Side-chain preferences of an antibody Fv modelled against TonB

The target is the protein TonB from Marinobacter, or a portion of it: MEKGPEQEAAGEEADNEDSQDAVELKNAGNSADVDSYLSKLSRHLARYYEYPRRARRLGQQGTPVIVFEFNRAGELIDHSLRDSSGHELLDDAAREMLTQAAPLPEVPDDMRGNTFTYALPVRFSLR

The starting binder is an antibody Fv: VH: QVQLVQSGAEVKKPGASVKVSCKASGYTFTPYLINWMRQAPGQGLEWMGWIAPNKGGATYADKFQGRVTFTLDTSISTAYMELSRLRSDDTAVYYCARSSSSGPGGLLYWGQGTLVTVSS VL: DVVMTQSPLSLPVTLGQPASISCRSSQSLVTSFGKSLLHWYLQKPGQSPQLLIYLASNRFSGVPDRFSGSGSGTDFTLKISRVEAEDVGVYYCMQNLYKRYTFGQGTKLEIK

Structure prediction before any mutation:
């Protein structure tokens, strides 16, 4: 999606092809359908979470934030590090978790959009 | 090496159904979508839809909605496309294809194609 | 559905000369990260299609560097700097950004 909306000035309810090309998924304020999908996505990603052994041994902690985009099939289009944890090992682990988890869960038909973006905090804590 | 092998050519009468198989090897079947395309003689490629082997659903092109069904047998790494109520203009080579990676970088691995001929 | 329009549909070329194929999308193919989900395929006679260019401009591994892709958004171009006999076939652009994927009509490249 280009910056700025490319929305048509339509007076009727748009279908998936005519409404939003890219949809930003948020951590709060979502419909029940989006929250249900985000829960499924979170459970899926959790299967690929791994605290790097060297980072744990060095006492490194933090929460990098990865922004990523995927299509309705769950195929990962791209990702970038929005917020560094301050530790390369943790930042790399967050990126690796995401790439290993692809393809992500497919987006259900009741969610509109062609692509979806999400900013995911990946917590690394040594309690 | 990734390989998609499709079932052999078929001749059908109008009104019948056809089921084409696509057997995958050389990779872990379940994380990748299987796309289906067709190509009528002398014509271009036409996307029919995809199925997600990993508990996912399927998406069908509007033109085929209600006539095509994608299914799987994950125990033998095989996808199926069934097209019902066949017409003479369904005569085409049908292809299965897998994406190039976990991302949408295009359709890299294609089956050899299956000719389906529909004639009275 | 997004309409993909190729030009020309028939492209006779003299060996060793350049060739250029246009693909236009009825809607933007640009993602939030600035990539265009537009891919180019070659179908040689009697063969299945093969990937040439992905994400508008990236050559797939093993594709000769005489092939290049360019463009963003709605207008895309595939260029062959010097056509060889093995380049004969039908070229397709394809988008997979929208829910329903679509191909262009194809451009048949032939040697004069």
């Amino acid at each position: 999606m280009e910056k700025g909306p490319e929305q048509e000035a339509a007076g009727e309810e748009a279908d998936n092809e005519d409404s939003q090309d890219a949809v930003e998924l948020k951590n709060a304020g979502n419909s029940a359908d989006v929250d249900s999908y985000l829960s499924k996505l979170s459970r899926h990603l959790a299967r690929y979470y791994e605290y790097p052994r060297r980072a744990r041994r060095l006492g490194q902690q933090g929460t990098p934030v990865i922004v990523f985009e995927f299509n309705r099939a769950g195929e990962l289009i791209d990702h970038s590090l929005r917020d560094s944890s301050g530790h390369e090992l943790l930042d790399d682990a967050a990126r690796e978790m995401l790439t290993q988890a692809a393809p992500l869960p497919e987006v259900p038909d009741d969610m509109r959009g062609n692509t979806f973006t999400y900013a995911l905090p990946v917590r690394f804590s040594l309690r | 090496q990734v390989q998609l092998v499709q079932s052999g050519a078929e001749v059908k009468k109008p009104g019948a159904s056809v089921k084409v198989s696509c057997k995958a090897s050389g990779y872990t079947f379940t994380p990748y979508l299987i796309n289906w395309m067709r190509q009528a003689p002398g014509q271009g490629l036409e996307w029919m839809g995809w199925i997600a082997p990993n508990k996912g659903g399927a998406t069908y092109a509007d033109k085929f909605q209600g006539r095509v069904t994608f299914t799987l047998d994950t125990s033998i790494s095989t996808a199926y496309m069934e097209l019902s109520r066949l017409r003479s203009d369904d005569t085409a080579v049908y292809y299965c294809a897998r994406s190039s990676s976990s991302g949408p970088g295009g359709l890299l691995y294609w089956g050899q194609g299956t000719l389906v001929t529909v004639s009275s | 559905d997004v309409v993909m329009t190729q030009s020309p549909l028939s492209l006779p070329v003299t060996l060793g000369q350049p060739a250029s194929i246009s693909c236009r999308s009825s809607q933007s193919l640009v993602t939030s990260f600035g990539k265009s989900l537009l891919h180019w395929y070659l179908q040689k006679p009697g063969q299945s299609p093969q990937l040439l260019i992905y994400l508008a401009s990236n050559r797939f591994s093993g594709v000769p560097d005489r092939f290049s892709g360019s463009g963003s958004g709605t207008d895309f171009t595939l260029k062959i700097s010097r056509v060889e006999a093995e380049d004969v076939g039908v070229y397709y652009c394809m988008q997979n950004l929208y829910k329903r994927y679509t191909f262009g009509q194809g451009t048949k490249l032939e040697i004069k």

Binder residues are marked HC for the heavy chain or LC for the light chain, and are numbered sequentially along each chain, not by an antibody scheme. All structures and effects on binding are computed, not measured.

The site on TonB centres on the strands and connecting loop from Val67 to His79, with further contacts between Ala102 and Thr115. It mixes acidic side chains, including Glu69, Glu75 and Asp78, with nonpolar ones such as Val67 and Ile77. The starting Fv serves as the working design until a variant improves on it.

Should the binder carry leucine in place of LC Phe33, its predicted affinity falls. The phenylalanine, in CDR-L1, lies across target Val67, Phe68, Glu69, Asp78 and His79. The variant cannot be placed confidently on TonB, but a flat ring plausibly covers these strands better than a smaller, branched side chain.

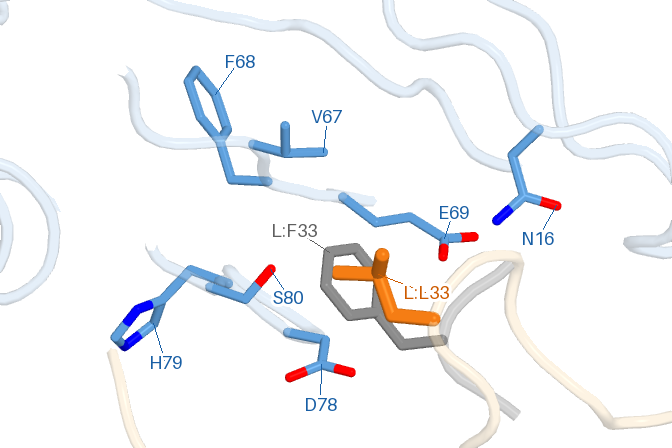
Leucine in place of LC Phe33 near target Val67, Phe68 and His79, with the old side chain gray, the new one orange and the target blue. Each close-up shows one of several predicted models, with close polar atoms joined by dashes; some don't hold up in repeat predictions, and the text doesn't count them.

The design with asparagine in place of LC Tyr98 shows a predicted loss of affinity. The tyrosine, in CDR-L3, rests against target Asn114. No reliable pose emerges for the variant; the short amide may be unable to replace the ring's packing surface.

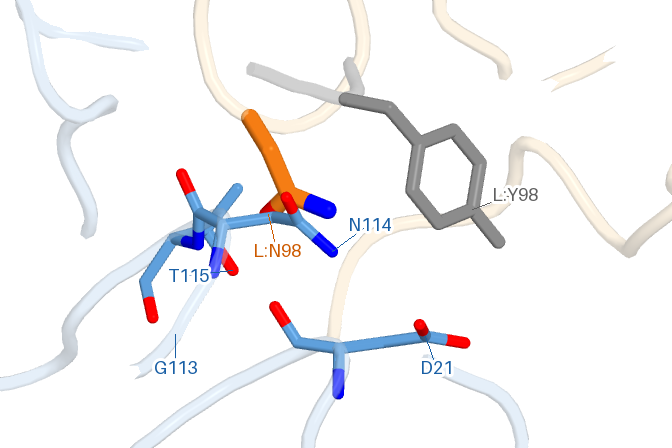
Asparagine in place of LC Tyr98, overlaid on the earlier pose beside target Asn114 and Thr115.

Isoleucine in place of HC Leu33, tyrosine in place of both HC Gly56 and LC Thr31, and histidine in place of LC Arg100 render the binder less potent in the prediction. HC Leu33 packs against target Ala73 and Glu75, and LC Thr31 against target Ile77, where a tyrosine might be crowded. The new contacts are uncertain, and no single mutation can be blamed.

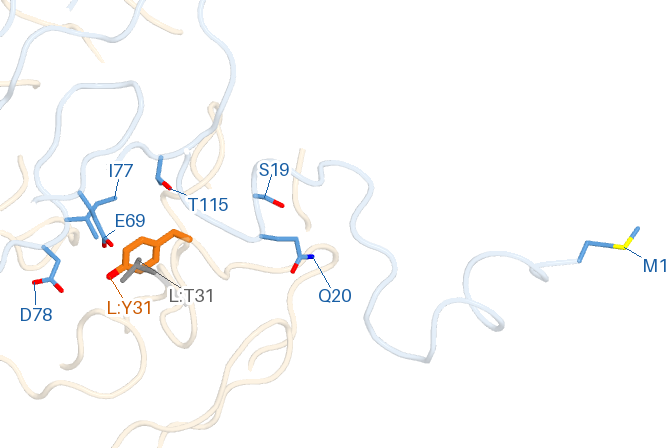
Tyrosine in place of LC Thr31, near target Glu69, Ile77 and Asp78.

If lysine goes in place of HC Gly57, with asparagine, tyrosine and alanine in place of LC Thr31, Ser32 and Phe33, the working design is expected to remain the better binder. The HC Gly57 backbone hydrogen-bonds to target Glu106, and LC Ser32 to target Glu69. The variant has no dependable pose, though losing the LC Phe33 ring is again a plausible contributor.

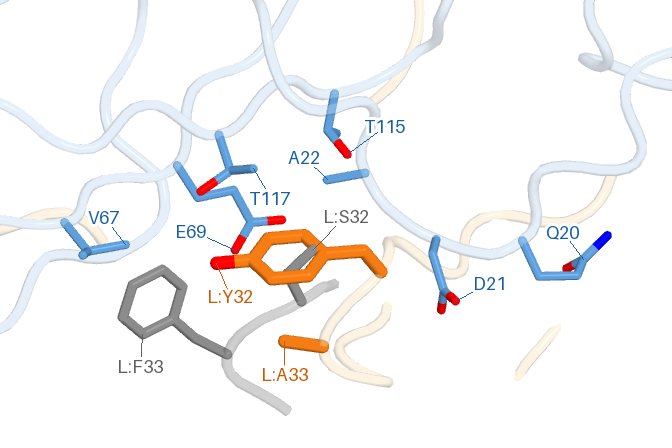
Tyrosine and alanine in place of LC Ser32 and Phe33, near target Val67, Glu69 and Thr117.

The prediction for threonine in place of HC Pro104, phenylalanine in place of LC Leu97 and proline in place of LC Arg100 is weaker binding. HC Pro104 touches target Ile77 and LC Leu97 touches target Thr115, while LC Arg100 has no consistent partner on TonB. Proline could distort CDR-L3, but the modelled complex is too uncertain to show a cause.

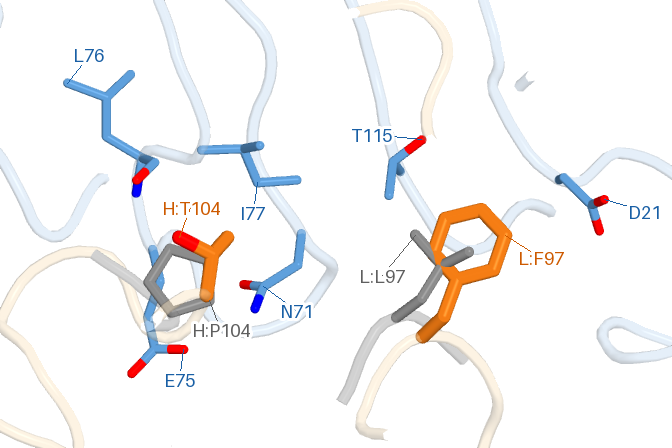
Phenylalanine in place of LC Leu97 and threonine in place of HC Pro104, overlaid on the earlier pose near target Ile77 and Thr115.

With glutamate in place of HC Gly56, aspartate in place of both HC Gly103 and LC Asn96, and threonine in place of LC Lys35, the Fv is modelled as an inferior binder. Its placement is unresolved, but threonine cannot keep the salt bridge from LC Lys35 to target Asp78. The added acids may also be repelled by this acidic surface.

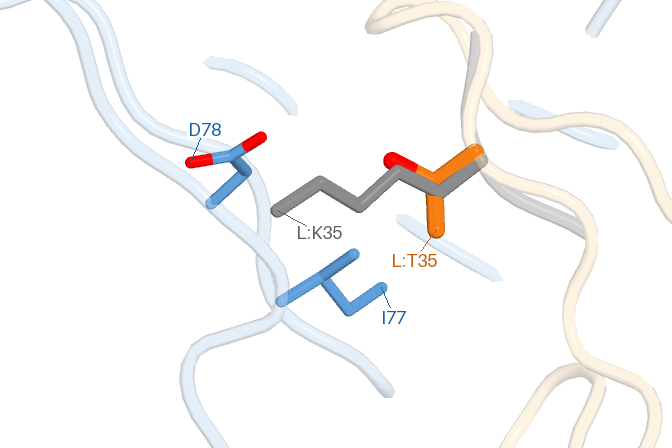
Threonine in place of LC Lys35, overlaid on the earlier pose beside target Ile77 and Asp78.

Should the binder carry asparagine in place of HC Pro31, its predicted affinity rises. The proline, in CDR-H1, only grazes target Pro103, and the asparagine grazes target Ala102 and Pro103 in a shifted pose. These faint contacts do not explain the gain, although releasing proline's backbone constraint may let the loop settle differently. This becomes the working design.

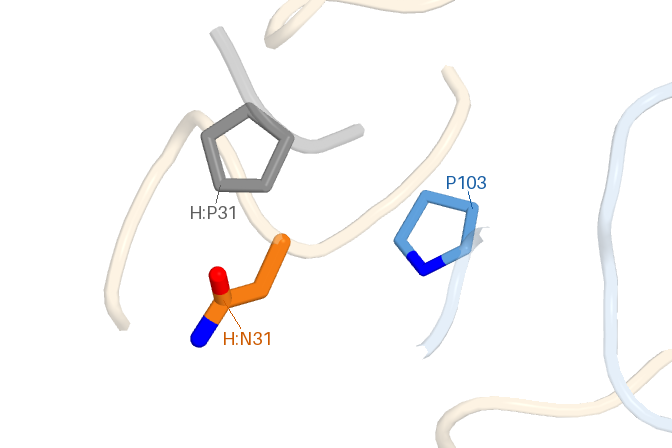
Asparagine in place of HC Pro31, beside target Pro103.

The design with leucine in place of LC Ser32 shows a large predicted loss of affinity. Serine hydrogen-bonds to target Glu69 through both backbone and side chain. The variant yields no trustworthy pose, but leucine has no hydroxyl to offer the carboxylate, which may account for the loss.

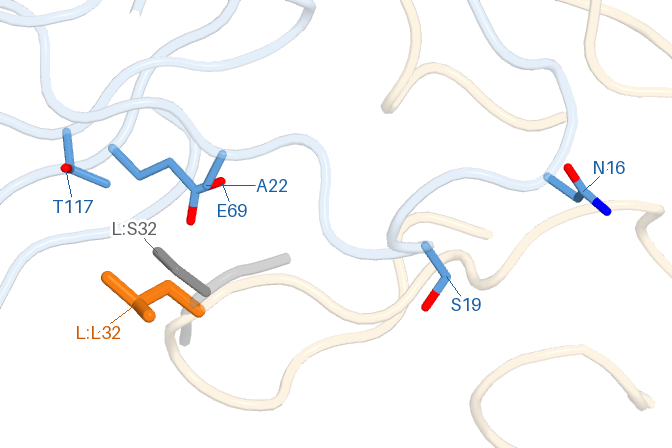
Leucine in place of LC Ser32, near target Glu69 and Thr117.

Threonine in place of HC Pro104, with leucine in place of both LC Val30 and Ser32, renders the binder less potent in the model. LC Leu32 keeps only the backbone bond to target Glu69, and LC Leu30 merely brushes target Ser19, against which valine packs. HC Thr104 gives up proline's contacts with target Glu75 and Ile77. The pose shifts, and LC Lys99 loses its backbone bond to target Asn114.

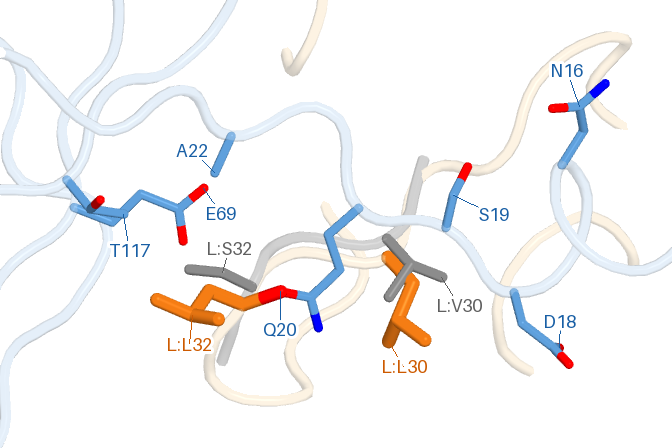
Leucine in place of both LC Ser32 and Val30, near target Ser19, Gln20 and Glu69.

If arginine goes in place of HC Tyr32, the working design is predicted to stay ahead. Tyrosine scarcely reaches target Pro103, whereas arginine hydrogen-bonds to the backbone of target Ala102. However, HC Pro104 loses its packing against target Glu75, and LC Lys99 its bond to target Asn114. The local gain apparently fails to repay the losses elsewhere.

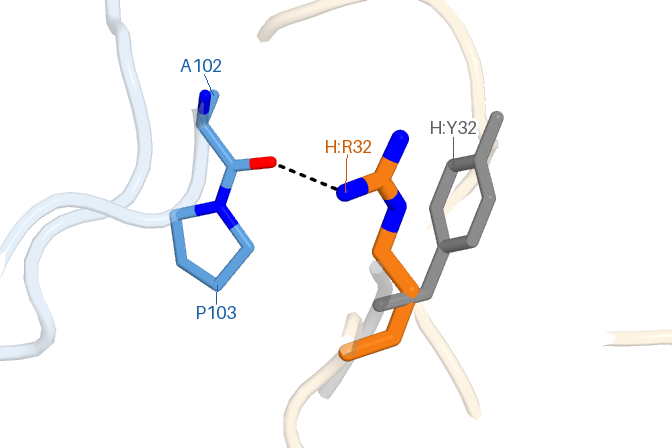
Arginine in place of HC Tyr32, beside target Ala102 and Pro103.

The prediction for asparagine in place of HC Lys55, leucine in place of LC Val30 and tyrosine in place of LC Ser32 is stronger binding. LC Tyr32 retains the backbone bond to target Glu69 and trades serine's side-chain bond for packing against Glu69 and Thr117. LC Leu30 keeps contact with target Ser19 and adds a main-chain bond with Gln20. HC Asn55 gives up lysine's contact with target Pro105 and skims Glu106.

As the pose shifts, the LC Asn96 backbone bonds to target Asn71, while LC Lys99 releases target Asn114. An aromatic ring may suit the strand surface, but LC Tyr32 also occurs in the weaker design lacking LC Phe33, so the gain belongs to the combination.

Before that combination is carried forward, one design that precedes it in the series needs stating. With tyrosine in place of both HC Leu33 and LC Ser32, and phenylalanine in place of LC Leu97, the Fv is modelled as a far inferior binder to the design carrying HC Asn31 alone. The original residues meet target Ala73 and Glu75, Glu69, and Thr115, respectively. Enlarging them together may overcrowd the interface, though no firm pose shows this, and none of these mutations is kept from that design.

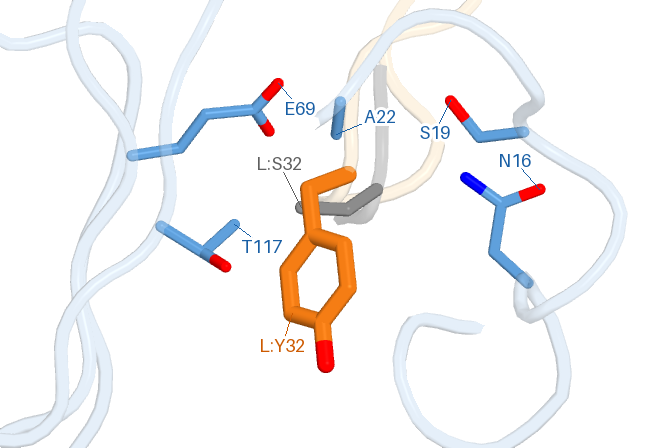
Tyrosine in place of LC Ser32, overlaid on the earlier pose near target Glu69 and Thr117.

It is therefore the combination of HC Asn55, LC Leu30 and LC Tyr32, with its predicted gain, that joins HC Asn31 in the working design.

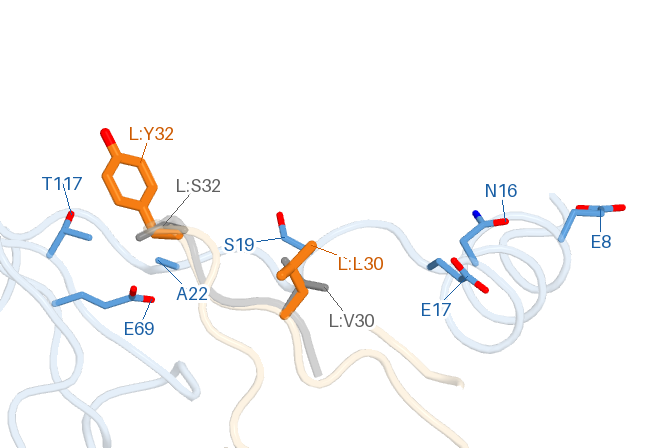
Tyrosine in place of LC Ser32 and leucine in place of LC Val30, near target Ser19, Glu69 and Thr117.

Should the binder carry isoleucine, alanine and valine in place of HC Asn55, Ser99 and Gly103, its predicted affinity falls sharply. HC Ala99 cannot make serine's hydrogen bond to target Glu75, and HC Val103 loses glycine's slight contact with target Leu76. HC Ile55 packs against target Glu106 and LC Asn96 gains a bond to target Glu75, evidently without compensating. The contacts do not single out a cause.

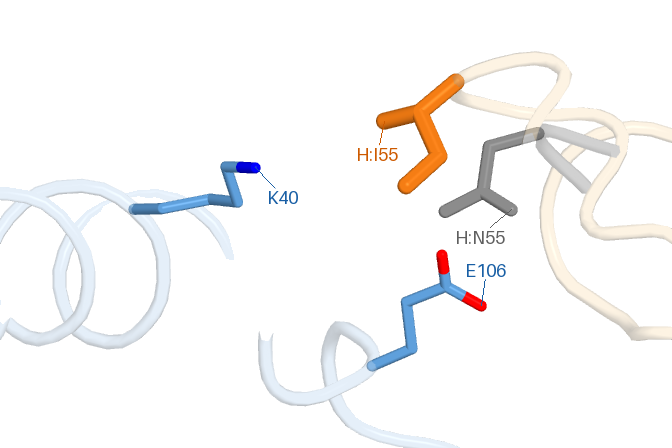
Isoleucine in place of HC Asn55, with target Lys40 and Glu106.

The design with tyrosine in place of HC Leu33, alanine in place of both HC Gly103 and Pro104, and methionine in place of LC Ser28 shows a predicted gain in affinity. HC Tyr33 keeps leucine's contact with target Glu75 and also reaches Pro103. HC Ala103 forms a main-chain bond with target Leu76 and packs against Ile77, which HC Ala104 lightly touches where proline has no steady contact. LC Met28 rests on target Asp18, replacing serine's bond to that backbone and its contact with Ser19.

In the shifted pose, HC Trp50 and Ala52 meet target Pro103, and HC Asn54 bonds to the backbone of target Gln100. These gains seem to outweigh the lost bonds from HC Ser99 to target Glu75 and LC Asn96 to target Asn71, and the lost packing of LC Tyr32 against target Glu69. The mutations are kept together.

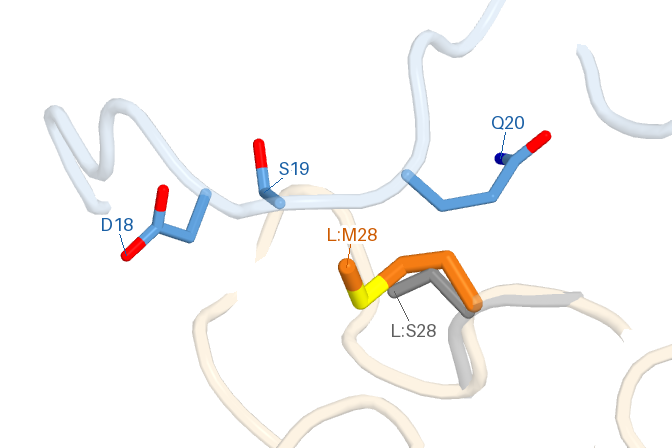
Methionine in place of LC Ser28 near target Asp18, Ser19 and Gln20, with the earlier binder overlaid on the new pose.

This is the best design overall, with a confidently modelled interface and far better predicted binding than the start: VH: QVQLVQSGAEVKKPGASVKVSCKASGYTFTNYYINWMRQAPGQGLEWMGWIAPNNGGATYADKFQGRVTFTLDTSISTAYMELSRLRSDDTAVYYCARSSSSAAGGLLYWGQGTLVTVSS VL: DVVMTQSPLSLPVTLGQPASISCRSSQMLLTYFGKSLLHWYLQKPGQSPQLLIYLASNRFSGVPDRFSGSGSGTDFTLKISRVEAEDVGVYYCMQNLYKRYTFGQGTKLEIK

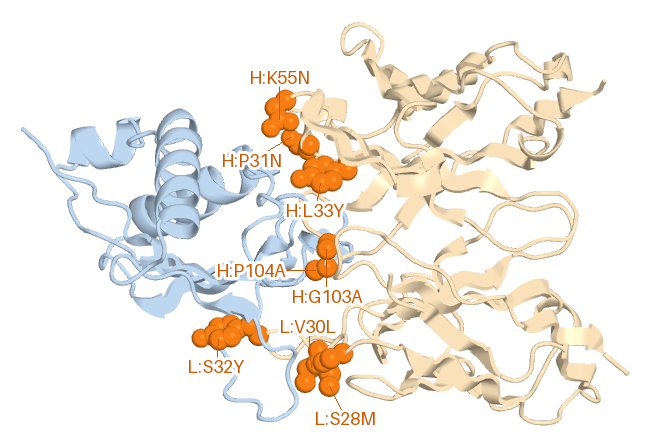
The whole complex, with TonB pale blue, the binder pale orange and side chains that differ from the start as orange spheres.

The predictions favor aromatic cover over the TonB strands: LC Phe33 across target Val67 to Glu69 and Asp78 to Ser80, and, in suitable company, LC Tyr32 against target Thr117 with its backbone bonded to Glu69. Target Ile77 takes small or aliphatic partners in HC Ala103 and LC Thr31, Leu37 and Leu97, while target Pro103 takes the rings of HC Tyr33 and Trp50. LC Tyr98 supplies a ring against target Asn114. Positive side chains complement the acids, pairing LC Lys35, LC Lys99 and HC Arg98 with target Asp78, Glu106 and Glu6.

The predictions disfavor leucine at LC 32 or 33, asparagine at LC 98 and arginine at HC 32. Less certainly, because the mutations come in groups, they also caution against added acids, phenylalanine at LC 97, and side chains larger than alanine at HC 103.